Ranking side-chain swaps in a minibinder against a large polyvalent protein-associated domain

The surface this binder covers combines helices, strands and loops, with many lysines and arginines among its nonpolar side chains. It belongs to a large polyvalent protein-associated domain-containing protein from Bacteria candidate phyla.

The target sequence, which may be one domain of that protein, is: MDINTEQFRKIKEEAERFYKEISEIYCPYFQETISFNAKGLDHIKFSEWNKARPIKQQYMRLRLLKLAPQVIKKSHTLQEFHETKRFERQKINSRWEKRTVMVRYYGFIAITDNLRTKVKIIIKEIERGKRFFWSIIPFWKAKKNEFNNQYKKILHNGDLETQ

The starting minibinder, 63 residues long, is: EEIEYDVAVVYDDNDGLIYAILVIEEDGKLYEYSVKTEEAPKSLDDFIEEALNSKPPKVANRN

Folding the sequences together gives this model.
């Protein structure tokens, strides 16, 4: 199906409306709720350094977004973890400052007995703050060689931080 | 020489959200090929081959 600019806008608006209604979802692994806040929504649309993600990536993530609560509710076991130091903007005394803080990323992969359903949910934690939704991404990419029309599967692999 | 396509196969028996999705971007245009899982090929490889052999005029079926 060809997706024009107006159809993309409608899908984006519907997904954003859905996102704002989620609020918090219980995650069994943490035995606490996960927030769905503005940082996570912005991260669907923008990569690090505030670059807009390619439209293909935004579209796929928006199409998958309604699965995030369902995956989180069933997430009993952590699959990926990354911890790093980052400069994060924090509001201190009505001023925005960047500070080096410890940031943690938690990756959960939804896999069924059919072994064909895979998406990744990433949850972010800044220092010891409330954990929040960071990303939802497809697990696979396909690359097609235009010369011989053959393809191969490739992991949609990457840094938990930038995915 | 190589074009990358985002691929997701999603199953959720609680909400009946059973589908496979492949998304293509060419020349700033988006194309989606998607099917419900019960209509999807038996393997992910078969789905990808079907989707990539499909020429995009307008419409992916049923989704």
């Amino acid at each position: 199906m060809d997706i024009n600019t107006e159809q993309f806008r409608k899908i984006k608006e519907e997904a954003e409306r859905f996102y704002k209604e989620i609020s918090e979802i219980y995650c069994p692994y943490f035995q606490e709720t996960i927030s769905f806040n503005a940082k996570g929504l912005d991260h669907i649309k923008f990569s690090e350094w505030n670059k807009a993600r390619p439209i293909k990536q935004q579209y796929m993530r928006l199409r998958l977004l309604k699965l995030a609560p369902q995956v989180i509710k069933k997430s009993h076991t952590l699959q990926e973890f990354h911890e790093t130091k980052r400069f994060e903007r924090q509001k201190i005394n009505s001023r925005w400052e960047k500070r080096t803080v410890m940031v943690r990323y938690y990756g959960f992969i939804a896999i069924t007995d059919n072994l064909r359903t895979k998406v990744k949910i990433i949850i972010k934690e800044i220092e010891r703050g409330k954990r929040f939704f960071w990303s939802i991404i497809p697990f696979w990419k396909a690359k097609k060689n235009e010369f011989n029309n053959q393809y191969k599967k490739i992991l949609h692999n990457g840094d938990l931080e930038t995915q | 020489e190589e074009i990358e396509y985002d691929v997701a196969v999603v199953y959720d028996d609680n909400d009946g959200l059973i589908y496979a999705i492949l998304v293509i971007e060419e020349d700033g245009k988006l194309y989606e090929y998607s099917v419900k899982t019960e209509e999807a090929p038996k393997s992910l490889d078969d789905f990808i081959e079907e989707a990539l052999n499909s020429k995009p005029p307008k419409v992916a079926n049923r989704n």

All structures and outcomes here are computed from models of the interface, not measured. Each step makes one or two swaps in the binder and compares the result with the template, meaning the best design so far.

We begin with I3W and L30R. Binder I3, in the first strand, pairs its backbone with target K144 and rests against E146. Binder L30, in the third strand, contacts the target's own I3, along with I55, K56 and Y59. With these swaps, the binder is predicted to bind less avidly, and no reliable complex emerges. Arginine may be unwelcome in a largely nonpolar patch beside a lysine, but the bulky tryptophan could also be responsible.

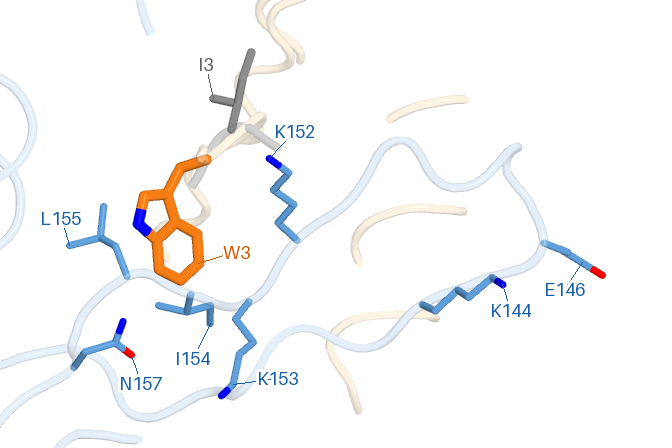
I3W near target K144 and E146, with the old side chain gray, the new one orange and target residues blue. Here and below, any dashes link polar atoms that lie close in one sampled model; some don't hold up in repeat predictions, and the text doesn't count them.

Next comes P57I, at a fourth-strand proline with no lasting target contact. The predicted verdict is a gain, and the variant becomes the template. The binder shifts position, I57 meets target Q7, and binder V59 forms a backbone hydrogen bond with target F8. Proline lacks an amide hydrogen and distorts strands, so isoleucine probably helps this segment pair with the target.

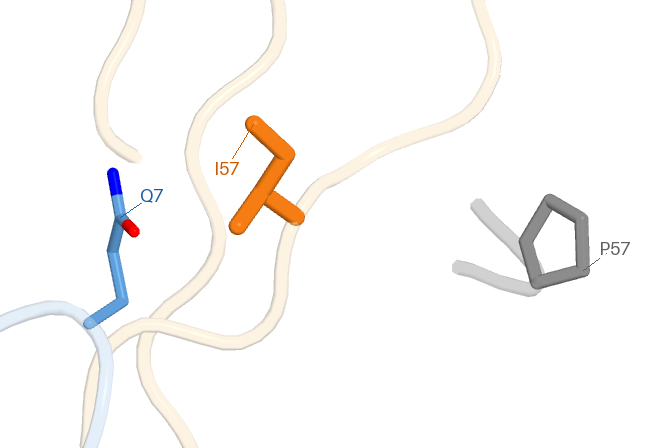
P57I beside target Q7, with the old binder laid onto the new pose.

V59Y replaces the valine that now pairs with target F8 and leans on target F8 and Y59. Modelling the swap suggests poorer binding, and the binder cannot be placed with confidence. A large aromatic ring may not fit where the short, branched valine sits.

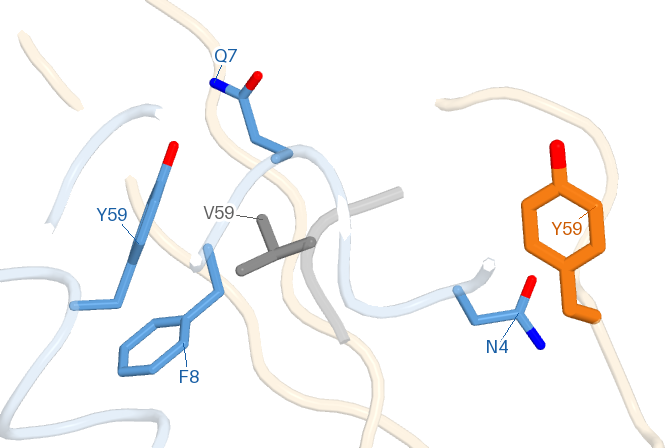
V59Y laid onto the earlier design's pose, near target N4, Q7, F8 and Y59.

V59I changes the same valine more gently, together with E2F, which removes a glutamate's salt bridges to target K143 and K152. This variant is expected to bind less avidly than the template, again without a dependable structure. Binder position 59 may have little room for anything beyond valine, although the lost charge at position 2 is also a plausible cause.

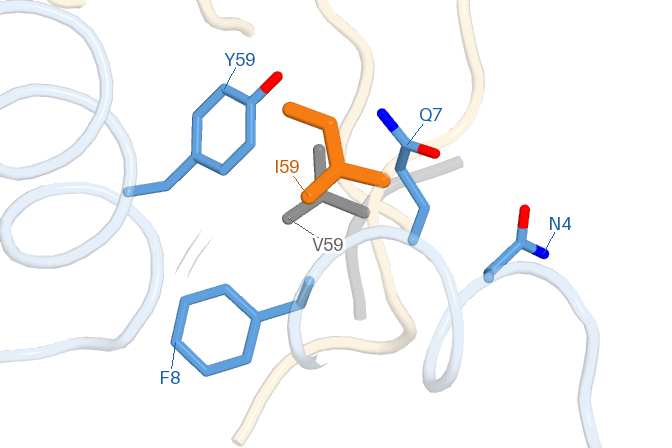
V59I among target N4, Q7, F8 and Y59.

L44I and K58L alter a helix leucine that touches target K153 and a fourth-strand lysine that grazes target Q7. Placed in the template, they shift predicted binding strongly for the better, and both are kept. I44 settles against target L115 and W140, binder V7 and V9 also gain contact with W140, and L58 only brushes target N4 and Q7. A tighter nonpolar cluster around the tryptophan may explain the gain, but so might removing a positive charge near a basic target.

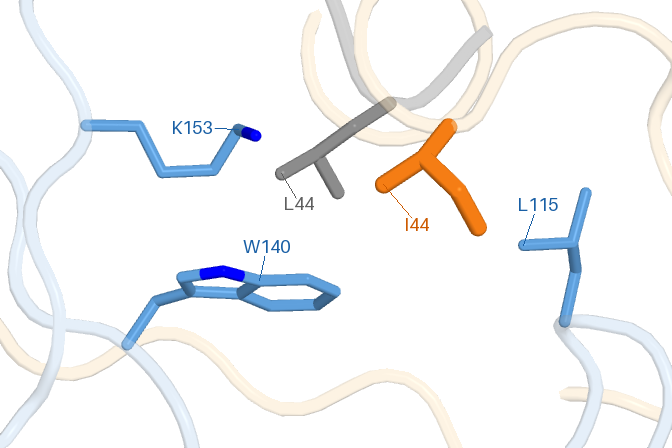
L44I with target L115, W140 and K153.

Y11K changes a first-strand tyrosine that lies against target R116 and makes backbone-mediated hydrogen bonds with Q70, R116 and T117. With this swap, the binder is predicted to bind much as before, so the template stays. Lysine keeps the bonds to target Q70 and T117, but loses the pairing with R116 and brings a like charge near it. The contacts do not explain why this costs so little.

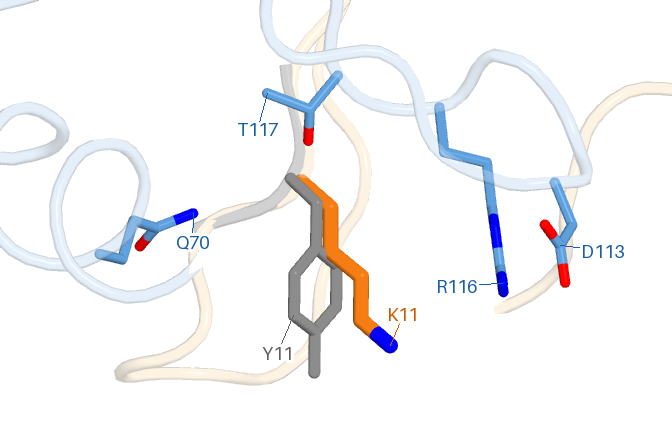
Y11K near target Q70, D113, R116 and T117.

D13E and I18Y come together, at a loop aspartate bonded to target Q70 and a second-strand isoleucine resting on target R116. The computed verdict is a large loss. There is no trustworthy structure to interpret. Both side chains grow, so crowding is possible, but neither swap can be singled out.

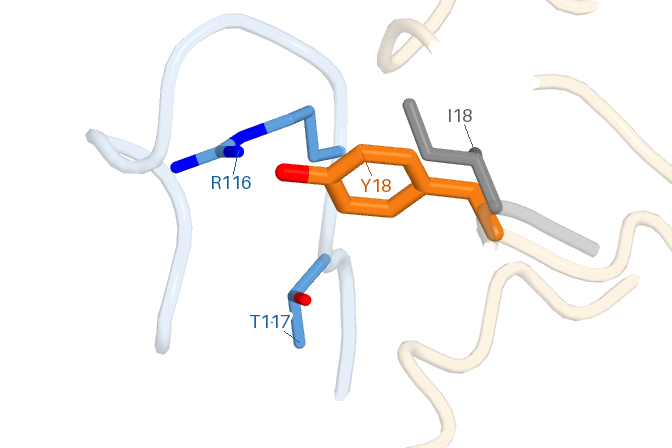
I18Y laid onto the earlier design's pose, beside target R116 and T117.

Y5F and D12W both lie in the first strand. Binder Y5 pairs with target A142, while binder D12 forms a salt bridge with target K66 and touches L67. Modelling suggests much poorer binding. F5 keeps its pairing and reaches target Y151, but W12 finds no stable partner, and binder V10 loses its backbone bond to target R116. Losing the aspartate seems the likelier cause, though this step does not separate the two.

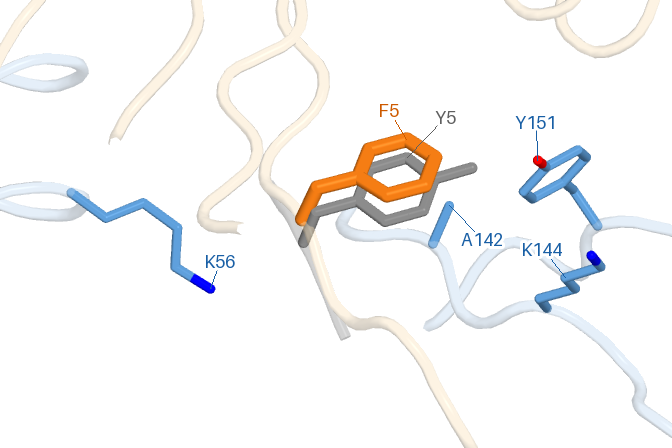
Y5F among target K56, A142, K144 and Y151.

I24G strips the side chain from a second-strand residue that has no persistent contact with the target. The variant is expected to bind more avidly than the template, and replaces it. Glycine itself only skims target K56, but binder E4 gains a salt bridge to that lysine and binder V7 a backbone bond to target F139, while some packing is lost elsewhere. The benefit is probably indirect, perhaps from letting the sheet settle differently.

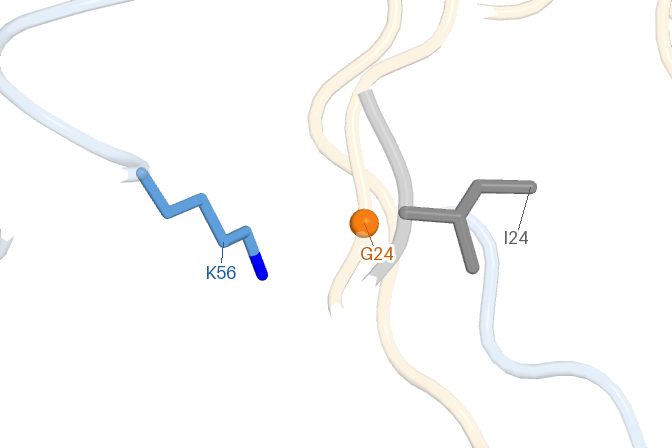
I24G next to target K56.

E32D shortens a third-strand glutamate that hydrogen-bonds to target Y59, forms a salt bridge with R63 and lies against both. In the template, it shifts predicted binding unfavorably. Aspartate retains the polar interactions but no longer packs against target R63, and binder V7 loses contact with target K141 and A142. Reach appears to matter here as well as charge.

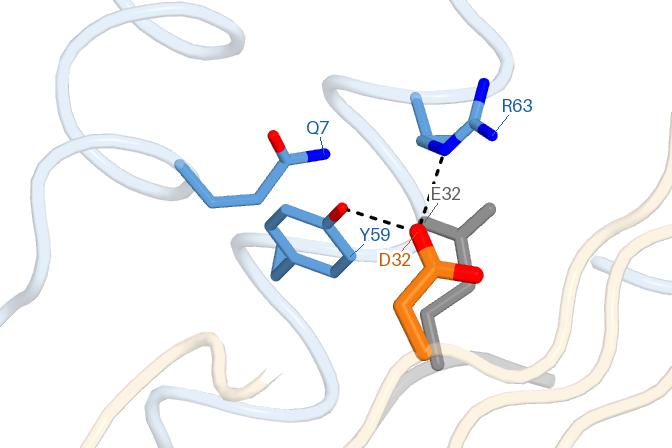
E32D with target Q7, Y59 and R63.

A40E puts an acid on a loop where alanine only just reaches target N114 and R116. With it, the modelled binder may well bind as before, and the swap is not kept. Glutamate stays just as peripheral, and binder E4 loses its salt bridge to target K56. An opposite charge nearby probably offers little unless it forms a steady pair.

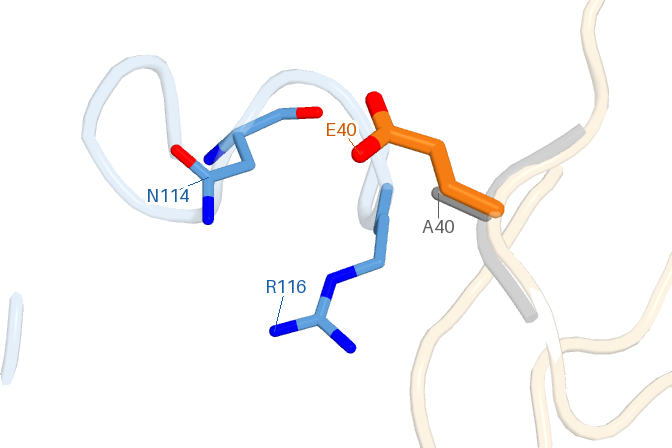
A40E near target N114 and R116.

R62E reverses the charge of a loop arginine that leans on target I55. The predicted verdict is neutral, so arginine remains. Glutamate touches the same isoleucine, which suggests that this contact does not depend on the charged tip.

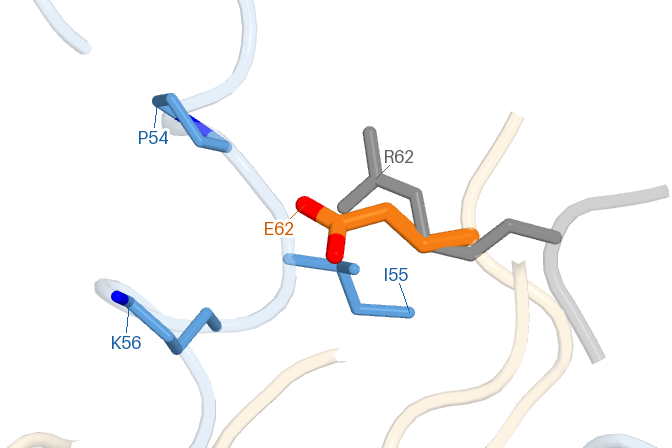
R62E beside target P54, I55 and K56.

V7R changes the middle of the first strand, where valine pairs its backbone with target F139 and W140 and nestles against W140, K141 and A142. Modelling points to far poorer binding. Arginine still touches target W140, but its backbone bonds are gone, as are those from binder V9 and V10 to target K118 and R116. A long, positive side chain in this snug, basic site probably pries the strand away.

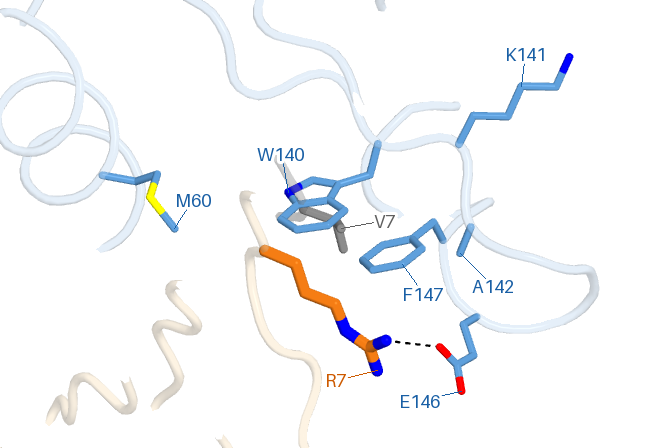
V7R among target M60, W140, K141 and A142.

D13Q returns to the loop aspartate that touches target Q70 and shares a backbone-mediated hydrogen bond with it. The variant is expected to bind about as well as the template, which stays. Glutamine preserves both interactions, so charge and exact length seem unimportant. That casts suspicion on I18Y in the earlier pair, though D13E is never tested alone.

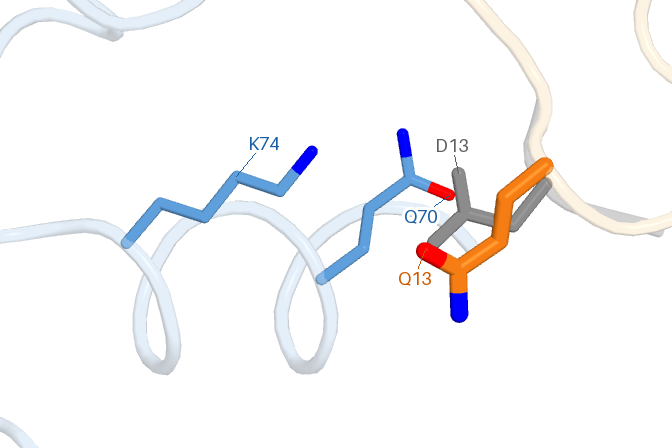
D13Q with target Q70 and K74.

E49L replaces a helix glutamate lying against target Y151. Placed in the template, it leaves predicted binding about where it was and is not adopted. Leucine meets the same ring, and the carbon chain of glutamate may already supply what this contact needs.

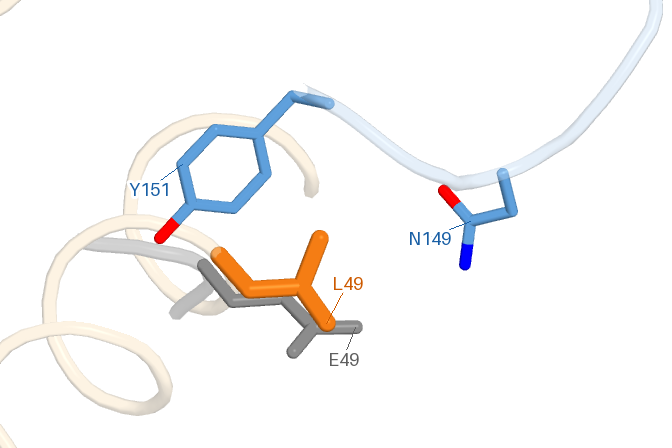
E49L near target N149 and Y151.

A8Y and I21W enlarge two residues of the binder's sheet. Alanine fits against target L64 and P138, and isoleucine against target M60 and R63. With both swaps, the binder is predicted to bind far less avidly. Y8 now contacts target M60, R63 and L64, W21 keeps only R63, and binder V7 and V10 lose backbone bonds to target F139 and R116. Either ring, or both, may wedge the surfaces apart.

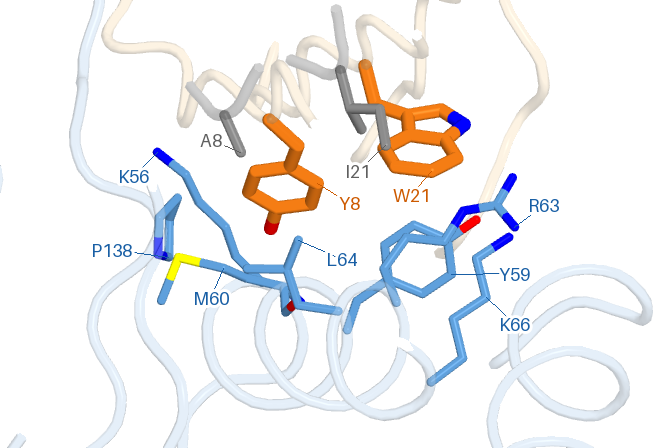
A8Y and I21W among target M60, R63, L64 and P138.

D12G removes the side chain that pairs with the charge of target K66 and touches L67. The computed verdict is a loss. Glycine makes no lasting contact, and neighboring binder residues lose hydrogen bonds to target R116 and Q70. In keeping with the variant containing D12W, aspartate seems to anchor this end of the strand, although glycine's flexibility may contribute.

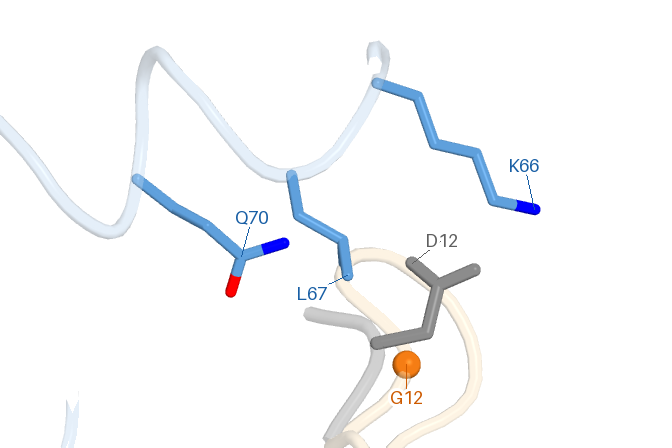
D12G beside target K66, L67 and Q70.

The best design overall carries I24G, L44I, P57I and K58L, and is predicted to bind far better than the start, with a confidently modelled interface.

Its sequence is: EEIEYDVAVVYDDNDGLIYAILVGEEDGKLYEYSVKTEEAPKSIDDFIEEALNSKPILVANRN

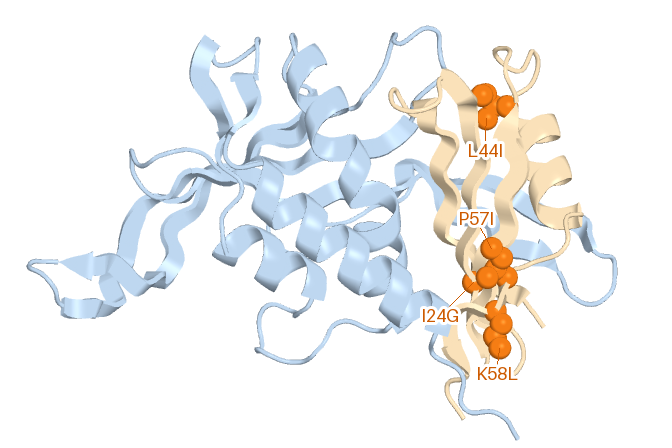
The whole final complex, with the target pale blue, the binder pale orange and side chains that differ from the start as orange spheres.

The predictions favor a binder whose first strand pairs, backbone to backbone, with the target from F139 to E146 and at R116 and K118. Compact nonpolar side chains support that pairing: binder V7, V9 and I44 around target W140, and binder A8 and I21 against the helix bearing target M60 and L64. They also favor a fourth strand with isoleucine in place of proline at position 57 and valine at 59, next to target Q7 and F8. Acids suit positions where they meet a target base directly, with aspartate at binder position 12 for K66 and the longer glutamate at 32 for R63. Glycine is preferred to isoleucine at binder position 24, apparently for indirect reasons.

The predictions argue against arginine at binder position 7, tyrosine at 59, removing the acid at 12 and shortening the one at 32. Paired swaps also counsel caution with large rings at binder positions 8, 18 and 21 and a positive charge at 30. Binder positions 11, 13, 40, 49 and 62 tolerate the single swaps tried, with no predicted benefit.